The target is a YncE family protein from Streptomyces.

Target sequence: MTPDGRRLYVTDQLGTVSVVDTATGKVTGGPIPVGWHPKDVAVSPDGRRAYVTGEGSDSLSVIDTSTNKVTDTIYVHQPTRIALTPDGRHAWITQFWGGLVWVIDF

Starting nanobody sequence: QVQLQESGGGLVQAGGSLRLSCAVSGITFSDLSMYWYRQAPGKQRELVAIISKNGYPIYADSAKGRFTISRDNTKNTVYLQMDNLKPEDTAVYYCNARLGYTQYWGQGTQVTVSS

Structure prediction before any mutation:
């Protein structure tokens, strides 16, 4: 969910992300193609980026929230969950089989 | 022909610092995502840090707060600044470049941290 609570970025099983307006419940953006079998998404604290874990494609996709386009795709082995720290300065990424944790600095 | 050449390794006392460099030739550097891996004797190679082609850094938990990855596209070079080094950081450090599905590897540079 974006920090203002107005938009929700949602993964689907077909390898895309949709954007939902939280006030109406309607899809207002997407489908945004991402890596195969996307598992999770987190929005940066400033609302400018969305990060999508693509477990099936070994990818972290970076979406520009102003255009809803993927601007960077980073190889990360089997990323699963992504969560922001309470202070909003970091995001932690889990790995499906390895138990490894990756950290994004904002 | 693509070449990755690491440098900056060596022997350092615990608590010290080293800066590793990886110079890249034979390919457009600005298209690459750059990775540092390390491998200690008898252990599996592990990822330490990533810097994407757009400059987004990502760190393994073990490196966070002590290591900083950076890149200089004018010099076709990625760096790993390693501070507050510990004996458990002793390993061969490898530079890795990725362009889509294609990977390129350096030969590695030894880092040894004495207690």
């Amino acid at each position: 969910m974006t920090p203002d609570g107005r938009r929700l970025y949602v993964t689907d099983q077909l390898g895309t992300v949709s954007v939902v307006d939280t006030a109406t419940g309607k899809v207002t953006g997407g489908p945004i193609p991402v890596g195969w079998h996307p598992k999770d998404v987190a929005v940066s604290p400033d609302g400018r980026r969305a990060y999508v874990t693509g477990e099936g494609s070994d990818s972290l996709s970076v979406i520009d929230t102003s255009t809803n386009k993927v601007t960077d795709t980073i190889y990360v082995h089997q990323p699963t969950r992504i969560a922001l720290t309470p202070d909003g300065r970091h995001a932690w990424i889990t790995q499906f089989w390895g138990g490894l944790v990756w950290v994004i600095d904002f | 022909q693509v070449q990755l050449q690491e440098s900056g390794g060596g022997l350092v006392q615990a608590g010290g610092s080293l800066r590793l460099s990886c110079a890249v030739s034979g390919i457009t550097f600005s298209d690459l995502s750059m990775y540092w891996y390390r491998q200690a004797p008898g252990k599996q190679r592990e990822l330490v840090a990533i810097i994407s082609k757009n400059g987004y850094p990502i760190y393994a938990d073990s490196a966070k707060g002590r290591f900083t990855i950076s890149r200089d596209n004018t010099k076709n070079t990625v760096y790993l600044q390693m501070d507050n080094l510990k004996p458990e950081d002793t390993a061969v450090y490898y530079c890795n470049a990725r362009l889509g599905y294609t990977q390129y590897w350096g030969q590695g540079t030894q880092v040894t941290v004495s207690s």

All structures here are predicted, and every binding outcome is computed from them rather than measured.

## Candidate 1: S33N

The substitution S33N lengthens a small polar side chain in the binder's CDR1. Ser33 has no assignable partners, because the starting design cannot be placed reliably on the target. The variant is expected to bind far more tightly than the start, and it becomes the incumbent, the design on which further substitutions are made. Asn33 forms a hydrogen bond to the backbone of target Thr73, so its longer amide may anchor the loop against that strand.

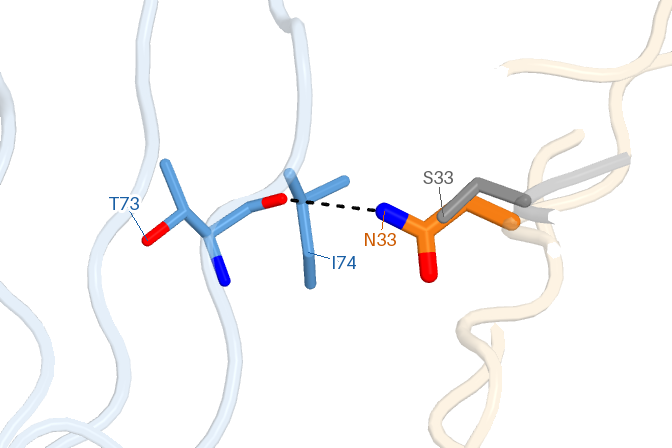
S33N beside target Thr73 and Ile74, with the old side chain gray, the new one orange and target residues blue. These views use one predicted model apiece and draw its polar contacts as dashes; the discussion ignores those that don't recur across predictions.

## Candidate 2: N54Y/Y56E

N54Y/Y56E alters CDR2, where Asn54 hydrogen-bonds to target Asp72 and Tyr56 lies against target Arg49, Val62 and Asp72. Of the two designs, the incumbent is predicted to be much the better binder. The variant has no dependable placement. Removing the amide and bringing a negative charge near the target's aspartate could both contribute.

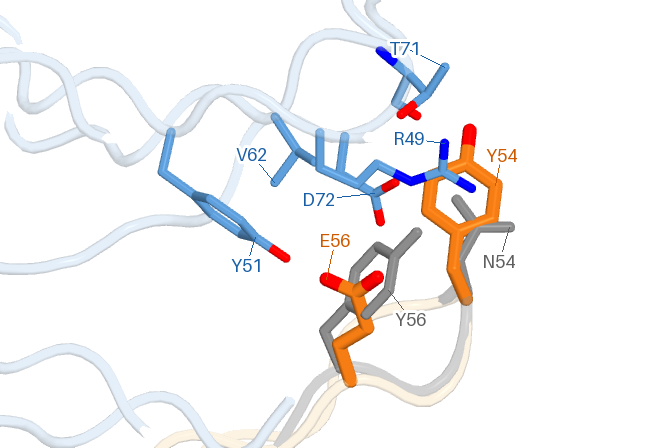
N54Y/Y56E overlaid on the earlier complex, near target Arg49, Tyr51, Val62, Thr71 and Asp72.

## Candidate 3: Y59R

Y59R replaces a CDR2 tyrosine that touches target Asp105 and shares a backbone hydrogen bond with target Val103. Predicted affinity rises far above the incumbent's, and the substitution is kept. Arg59 preserves the backbone bond, rests against both target residues and forms a salt bridge with the aspartate. Elsewhere, binder Ser52 and Asn54 gain contacts with target Asp72, and binder Ile58 with target Leu60, while binder Lys64 leaves target Val103. Complementary charge and a closer fit of the loop probably act together.

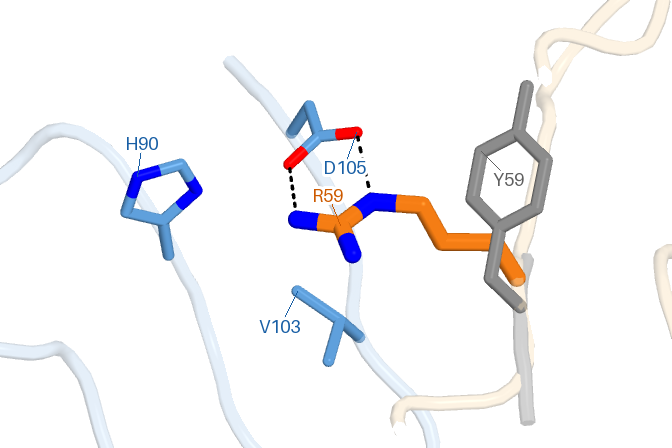
Y59R with target His90, Val103 and Asp105.

## Candidate 4: K53Q/I58F

K53Q/I58F changes two CDR2 residues: Lys53, which grazes target Thr71 and Asp72, and Ile58, which sits against target Leu60 and Ile74. Carrying both, the binder is modelled to bind far worse than the incumbent. Yet Phe58 extends its contacts to target Tyr51, Ile93 and Ile104, and the Gln53 backbone bonds to target Asp72. Binder Tyr35 and Asp61, however, lose their packing against target Tyr75 and Val103, respectively. The larger ring may shift the interface, although neither substitution is tested alone.

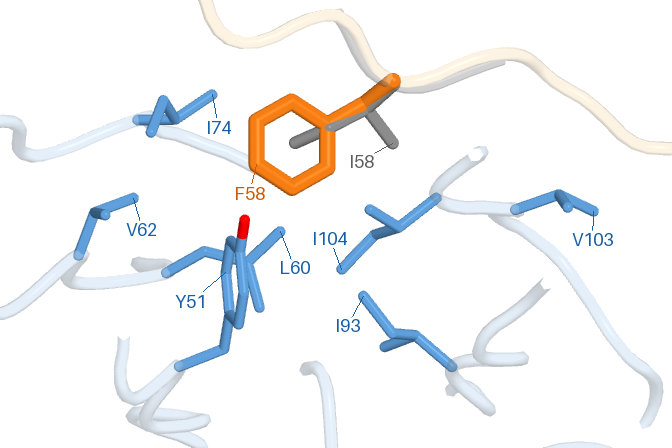
I58F among target Tyr51, Leu60, Ile74, Ile93 and Ile104.

## Candidate 5: R59K

R59K keeps the charge of binder Arg59, which lies along target Val103 and pairs with target Asp105. By prediction, the variant should bind far less tightly than the incumbent. Lys59 retains the salt bridge and backbone bond but loses the close packing, and binder Ile58, Ala60 and Asp61 also shift or lose contacts. Charge alone seems insufficient; arginine's broad, flat guanidinium group probably supplies a fit that lysine lacks.

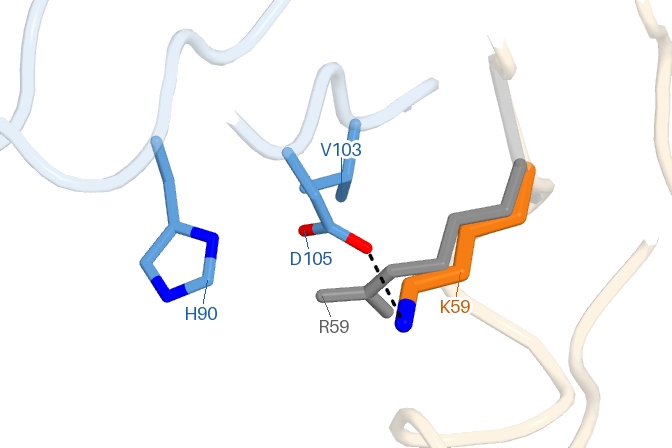
R59K with target His90, Val103 and Asp105.

## Candidate 6: K53R/Y56D

K53R/Y56D replaces the binder's lightly engaged Lys53 and its Tyr56, whose ring meets target Arg49, Val62 and Asp72. Between variant and incumbent, the better predicted binder is the incumbent. Both new residues form salt bridges, Arg53 with target Asp72 and Asp56 with target Arg49. These apparently fail to repay the loss of the ring's packing and of the hydrogen bonds from binder Ser52 to target Asp72 and from binder Asn54 to target Thr71.

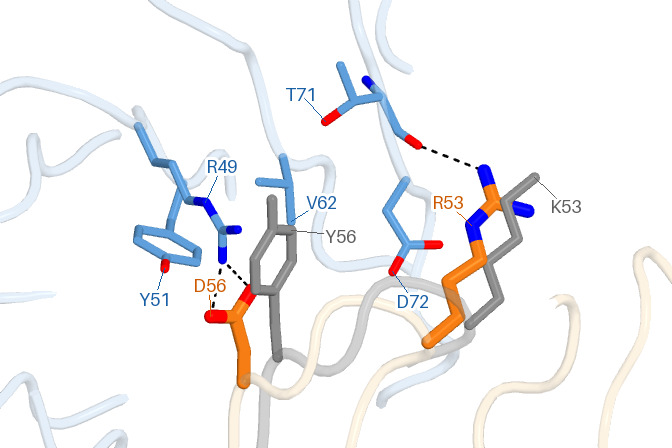
K53R/Y56D near target Arg49, Tyr51, Val62, Thr71 and Asp72.

## Candidate 7: R59V

R59V puts a short, branched side chain in place of the arginine that engages target Val103 and Asp105. Computed affinity sinks far below the incumbent's. No reliable complex emerges, plausibly because valine offers neither the reach nor the charge to pair with the aspartate.

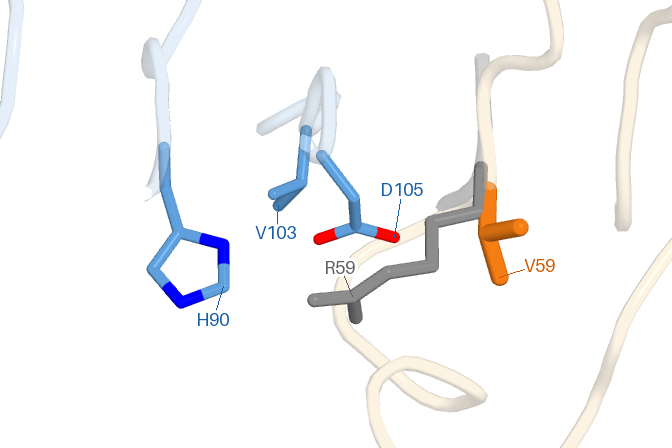
R59V overlaid on the earlier complex, beside target His90, Val103 and Asp105.

## Candidate 8: R98F

R98F changes CDR3, where Arg98 leans on target Tyr75. With this substitution, the binder is predicted to bind worse than the incumbent. Phe98 still meets the tyrosine, while binder Asp61 loses contact with target Val103. A cation may suit the target's aromatic ring better than a second ring does, though the contacts do not establish this.

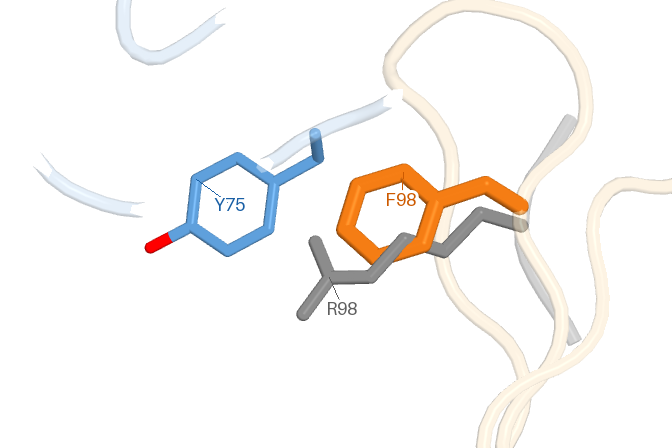
R98F beside target Tyr75.

## Candidate 9: Y35F

Y35F removes the hydroxyl from Tyr35, a CDR1 residue that rests against target Tyr75 and hydrogen-bonds to its backbone. The variant is expected to bind much less tightly than the incumbent. It cannot be positioned with any certainty. Since the ring is retained, the hydroxyl's bond to the target strand appears to be an important anchor.

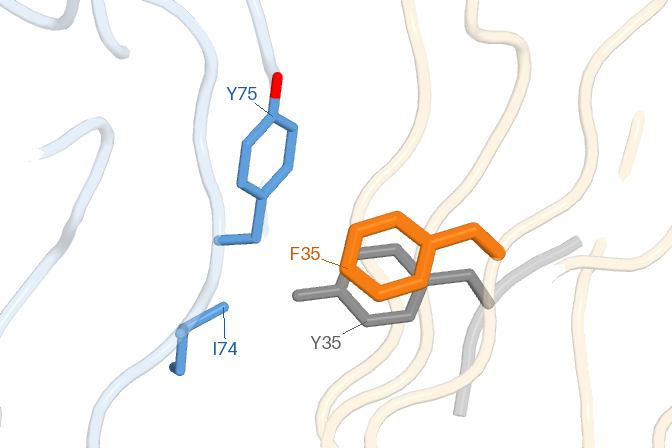
Y35F beside target Ile74 and Tyr75.

## Candidate 10: R59L

R59L exchanges binder Arg59, the partner of target Val103 and Asp105, for leucine. Of the two designs, the incumbent is by far the stronger binder in the predictions. The variant finds no settled arrangement on the target. Taken with valine and lysine, this suggests that the site needs arginine's shape and charge together.

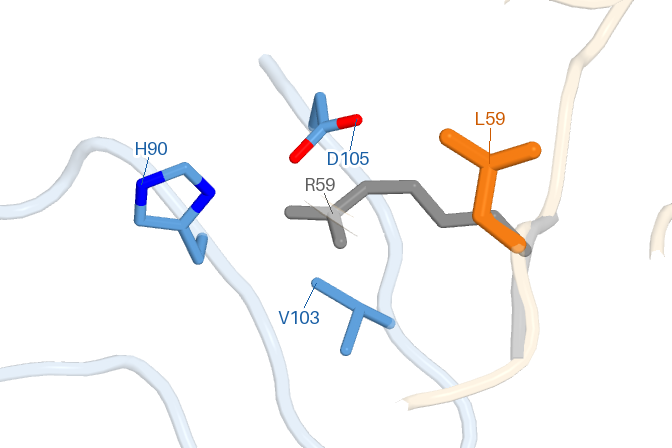
R59L overlaid on the earlier complex, beside target His90, Val103 and Asp105.

## Candidate 11: Y56W

Y56W enlarges the CDR2 ring that contacts target Arg49, Val62 and Asp72. Predicted affinity stays about level, and the incumbent is retained. Trp56 keeps the same neighbours and adds a hydrogen bond to target Asp72. That bond may do little more than replace bonds to water.

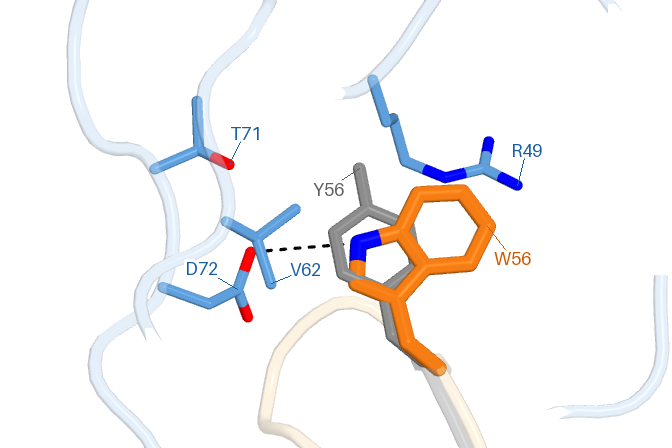
Y56W with target Arg49, Val62, Thr71 and Asp72.

## Candidate 12: N54V

N54V removes the amide of binder Asn54, a residue that hydrogen-bonds to target Asp72 and the backbone of target Thr71. Carrying valine, the binder is computed to bind far worse than the incumbent. Val54 only brushes the aspartate, and binder Ser52 and Tyr56 lose packing as well. The asparagine's polar contacts probably help hold this stretch of CDR2 against the target.

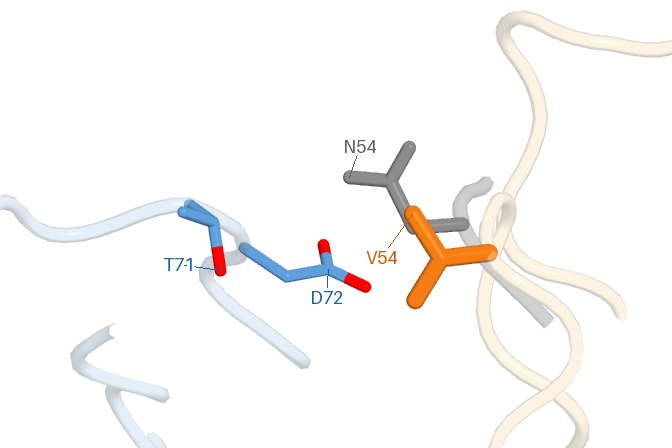
N54V beside target Thr71 and Asp72.

## Candidate 13: Y56L/P57K

Y56L/P57K changes adjacent CDR2 residues: Tyr56, set against target Arg49, Val62 and Asp72, and Pro57, which scarcely reaches target Ile104. The variant should bind more tightly than the incumbent, according to the prediction, and both substitutions are carried forward. Leu56 takes different partners, target Tyr51 and Ile104, while Lys57 only skims target Val103, Ile104 and Asp105. Binder Ile58 gains target Trp102, and contacts around target Asp72 are redistributed. Leucine may suit the hydrophobic patch, or removing proline may free the backbone; their effects cannot be separated.

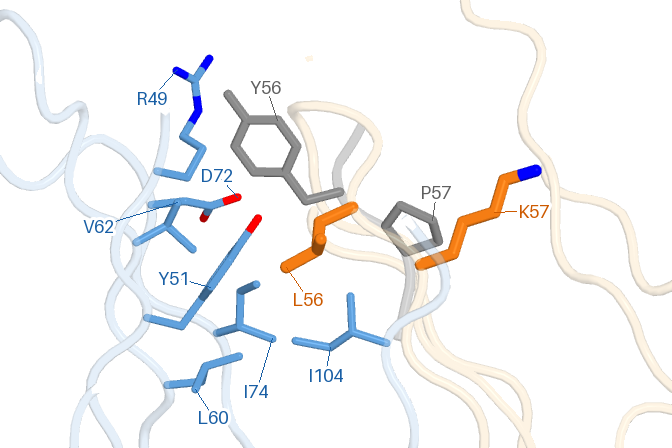
Y56L/P57K among target Arg49, Tyr51, Val62, Asp72 and Ile104.

## Candidate 14: R98L

R98L replaces the CDR3 arginine lying against target Tyr75 with an aliphatic residue. Of the pair, the incumbent is the better predicted binder. Leu98 still touches the tyrosine, so the contacts leave the decline unexplained. As phenylalanine also falls short, positive charge may be what matters here.

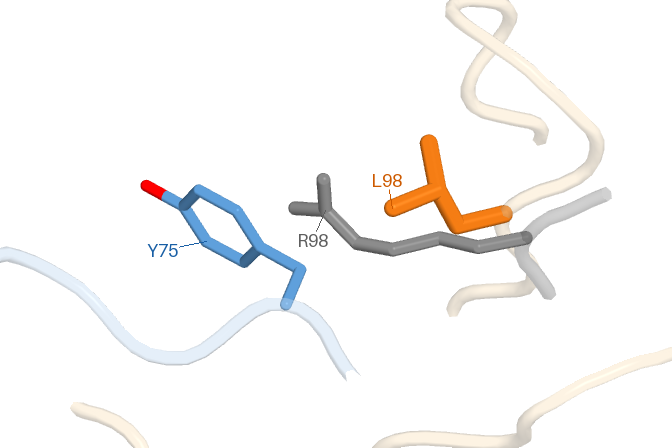
R98L beside target Tyr75.

## Candidate 15: Y35D/L56A

Y35D/L56A shortens binder Tyr35, which holds target Tyr75, and binder Leu56, which meets target Tyr51 and Ile104. Modelled affinity falls far below the incumbent's. Asp35 makes no lasting contact, and Ala56 has only glancing contact with target Asp72 and Ile74. The Y35F result suggests that losing the tyrosine could suffice, leaving the cost of alanine uncertain.

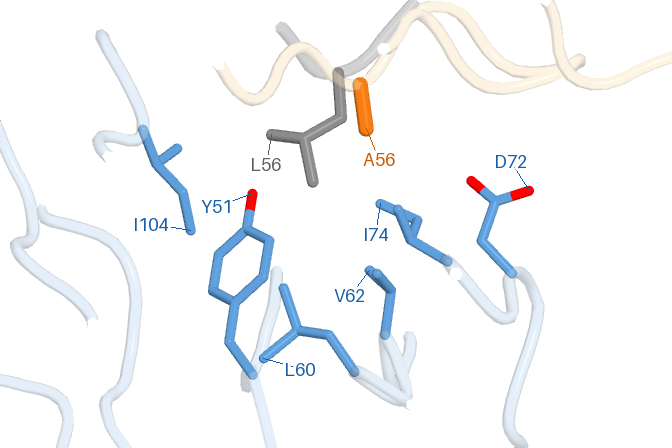
L56A among target Tyr51, Asp72, Ile74 and Ile104.

## Candidate 16: L56F

L56F places a ring where binder Leu56 contacts target Tyr51 and Ile104. Carrying it, the binder is predicted to bind much like the incumbent, which stays. Phe56 additionally reaches target Leu60, Val62 and Ile74. The patch seems to tolerate extra bulk without rewarding the wider contact.

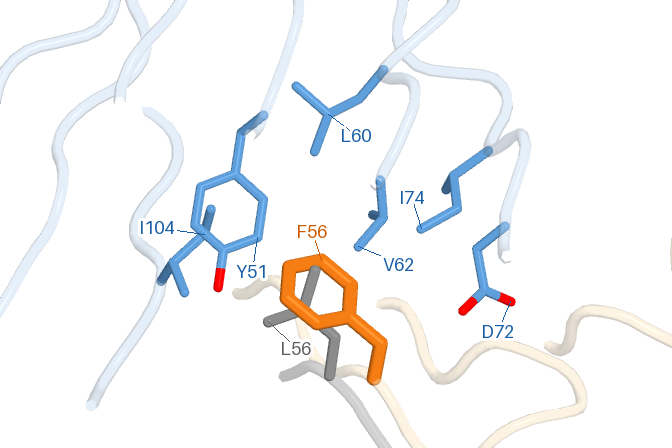
L56F among target Tyr51, Leu60, Val62, Ile74 and Ile104.

## The resulting design

The best design overall is candidate 13, which carries S33N/Y56L/P57K/Y59R. It is predicted to bind far better than the start, with a confidently modelled interface.

Final sequence: QVQLQESGGGLVQAGGSLRLSCAVSGITFSDLNMYWYRQAPGKQRELVAIISKNGLKIRADSAKGRFTISRDNTKNTVYLQMDNLKPEDTAVYYCNARLGYTQYWGQGTQVTVSS

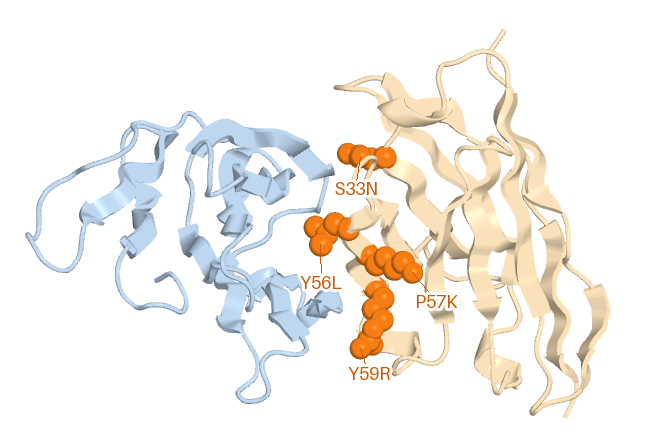
The whole final complex, with the target pale blue, the binder pale orange and side chains that differ from the start as orange spheres.

The predictions favor a binder that hydrogen-bonds to the backbone of the target's strands. Binder Asn54, Asn33 and Tyr35 engage target Thr71, Thr73 and Tyr75, respectively, while binder Asn33 and Ser52 bond to target Asp72. Along another strand, binder Arg59 and Asp61 pair backbone to backbone with target Val103 and Val101. Arginine is strongly preferred at binder position 59, where it combines packing with a salt bridge to target Asp105, and more moderately at position 98, against target Tyr75.

Hydrophobic contacts complete the site. Binder Leu47, Ile50 and Ile58 together cover target Trp102 and Ile74, and binder position 56 accepts leucine or phenylalanine against target Tyr51 and Ile104.

The predictions disfavor removing the binder's Tyr35 hydroxyl or Asn54 amide, replacing either arginine with a hydrophobic residue, and using lysine at position 59. Acidic residues at position 56 and phenylalanine at 58 also warrant caution, though they appear only in paired substitutions. Added salt bridges or bulk are best avoided when they come at the expense of the existing contacts along the strands.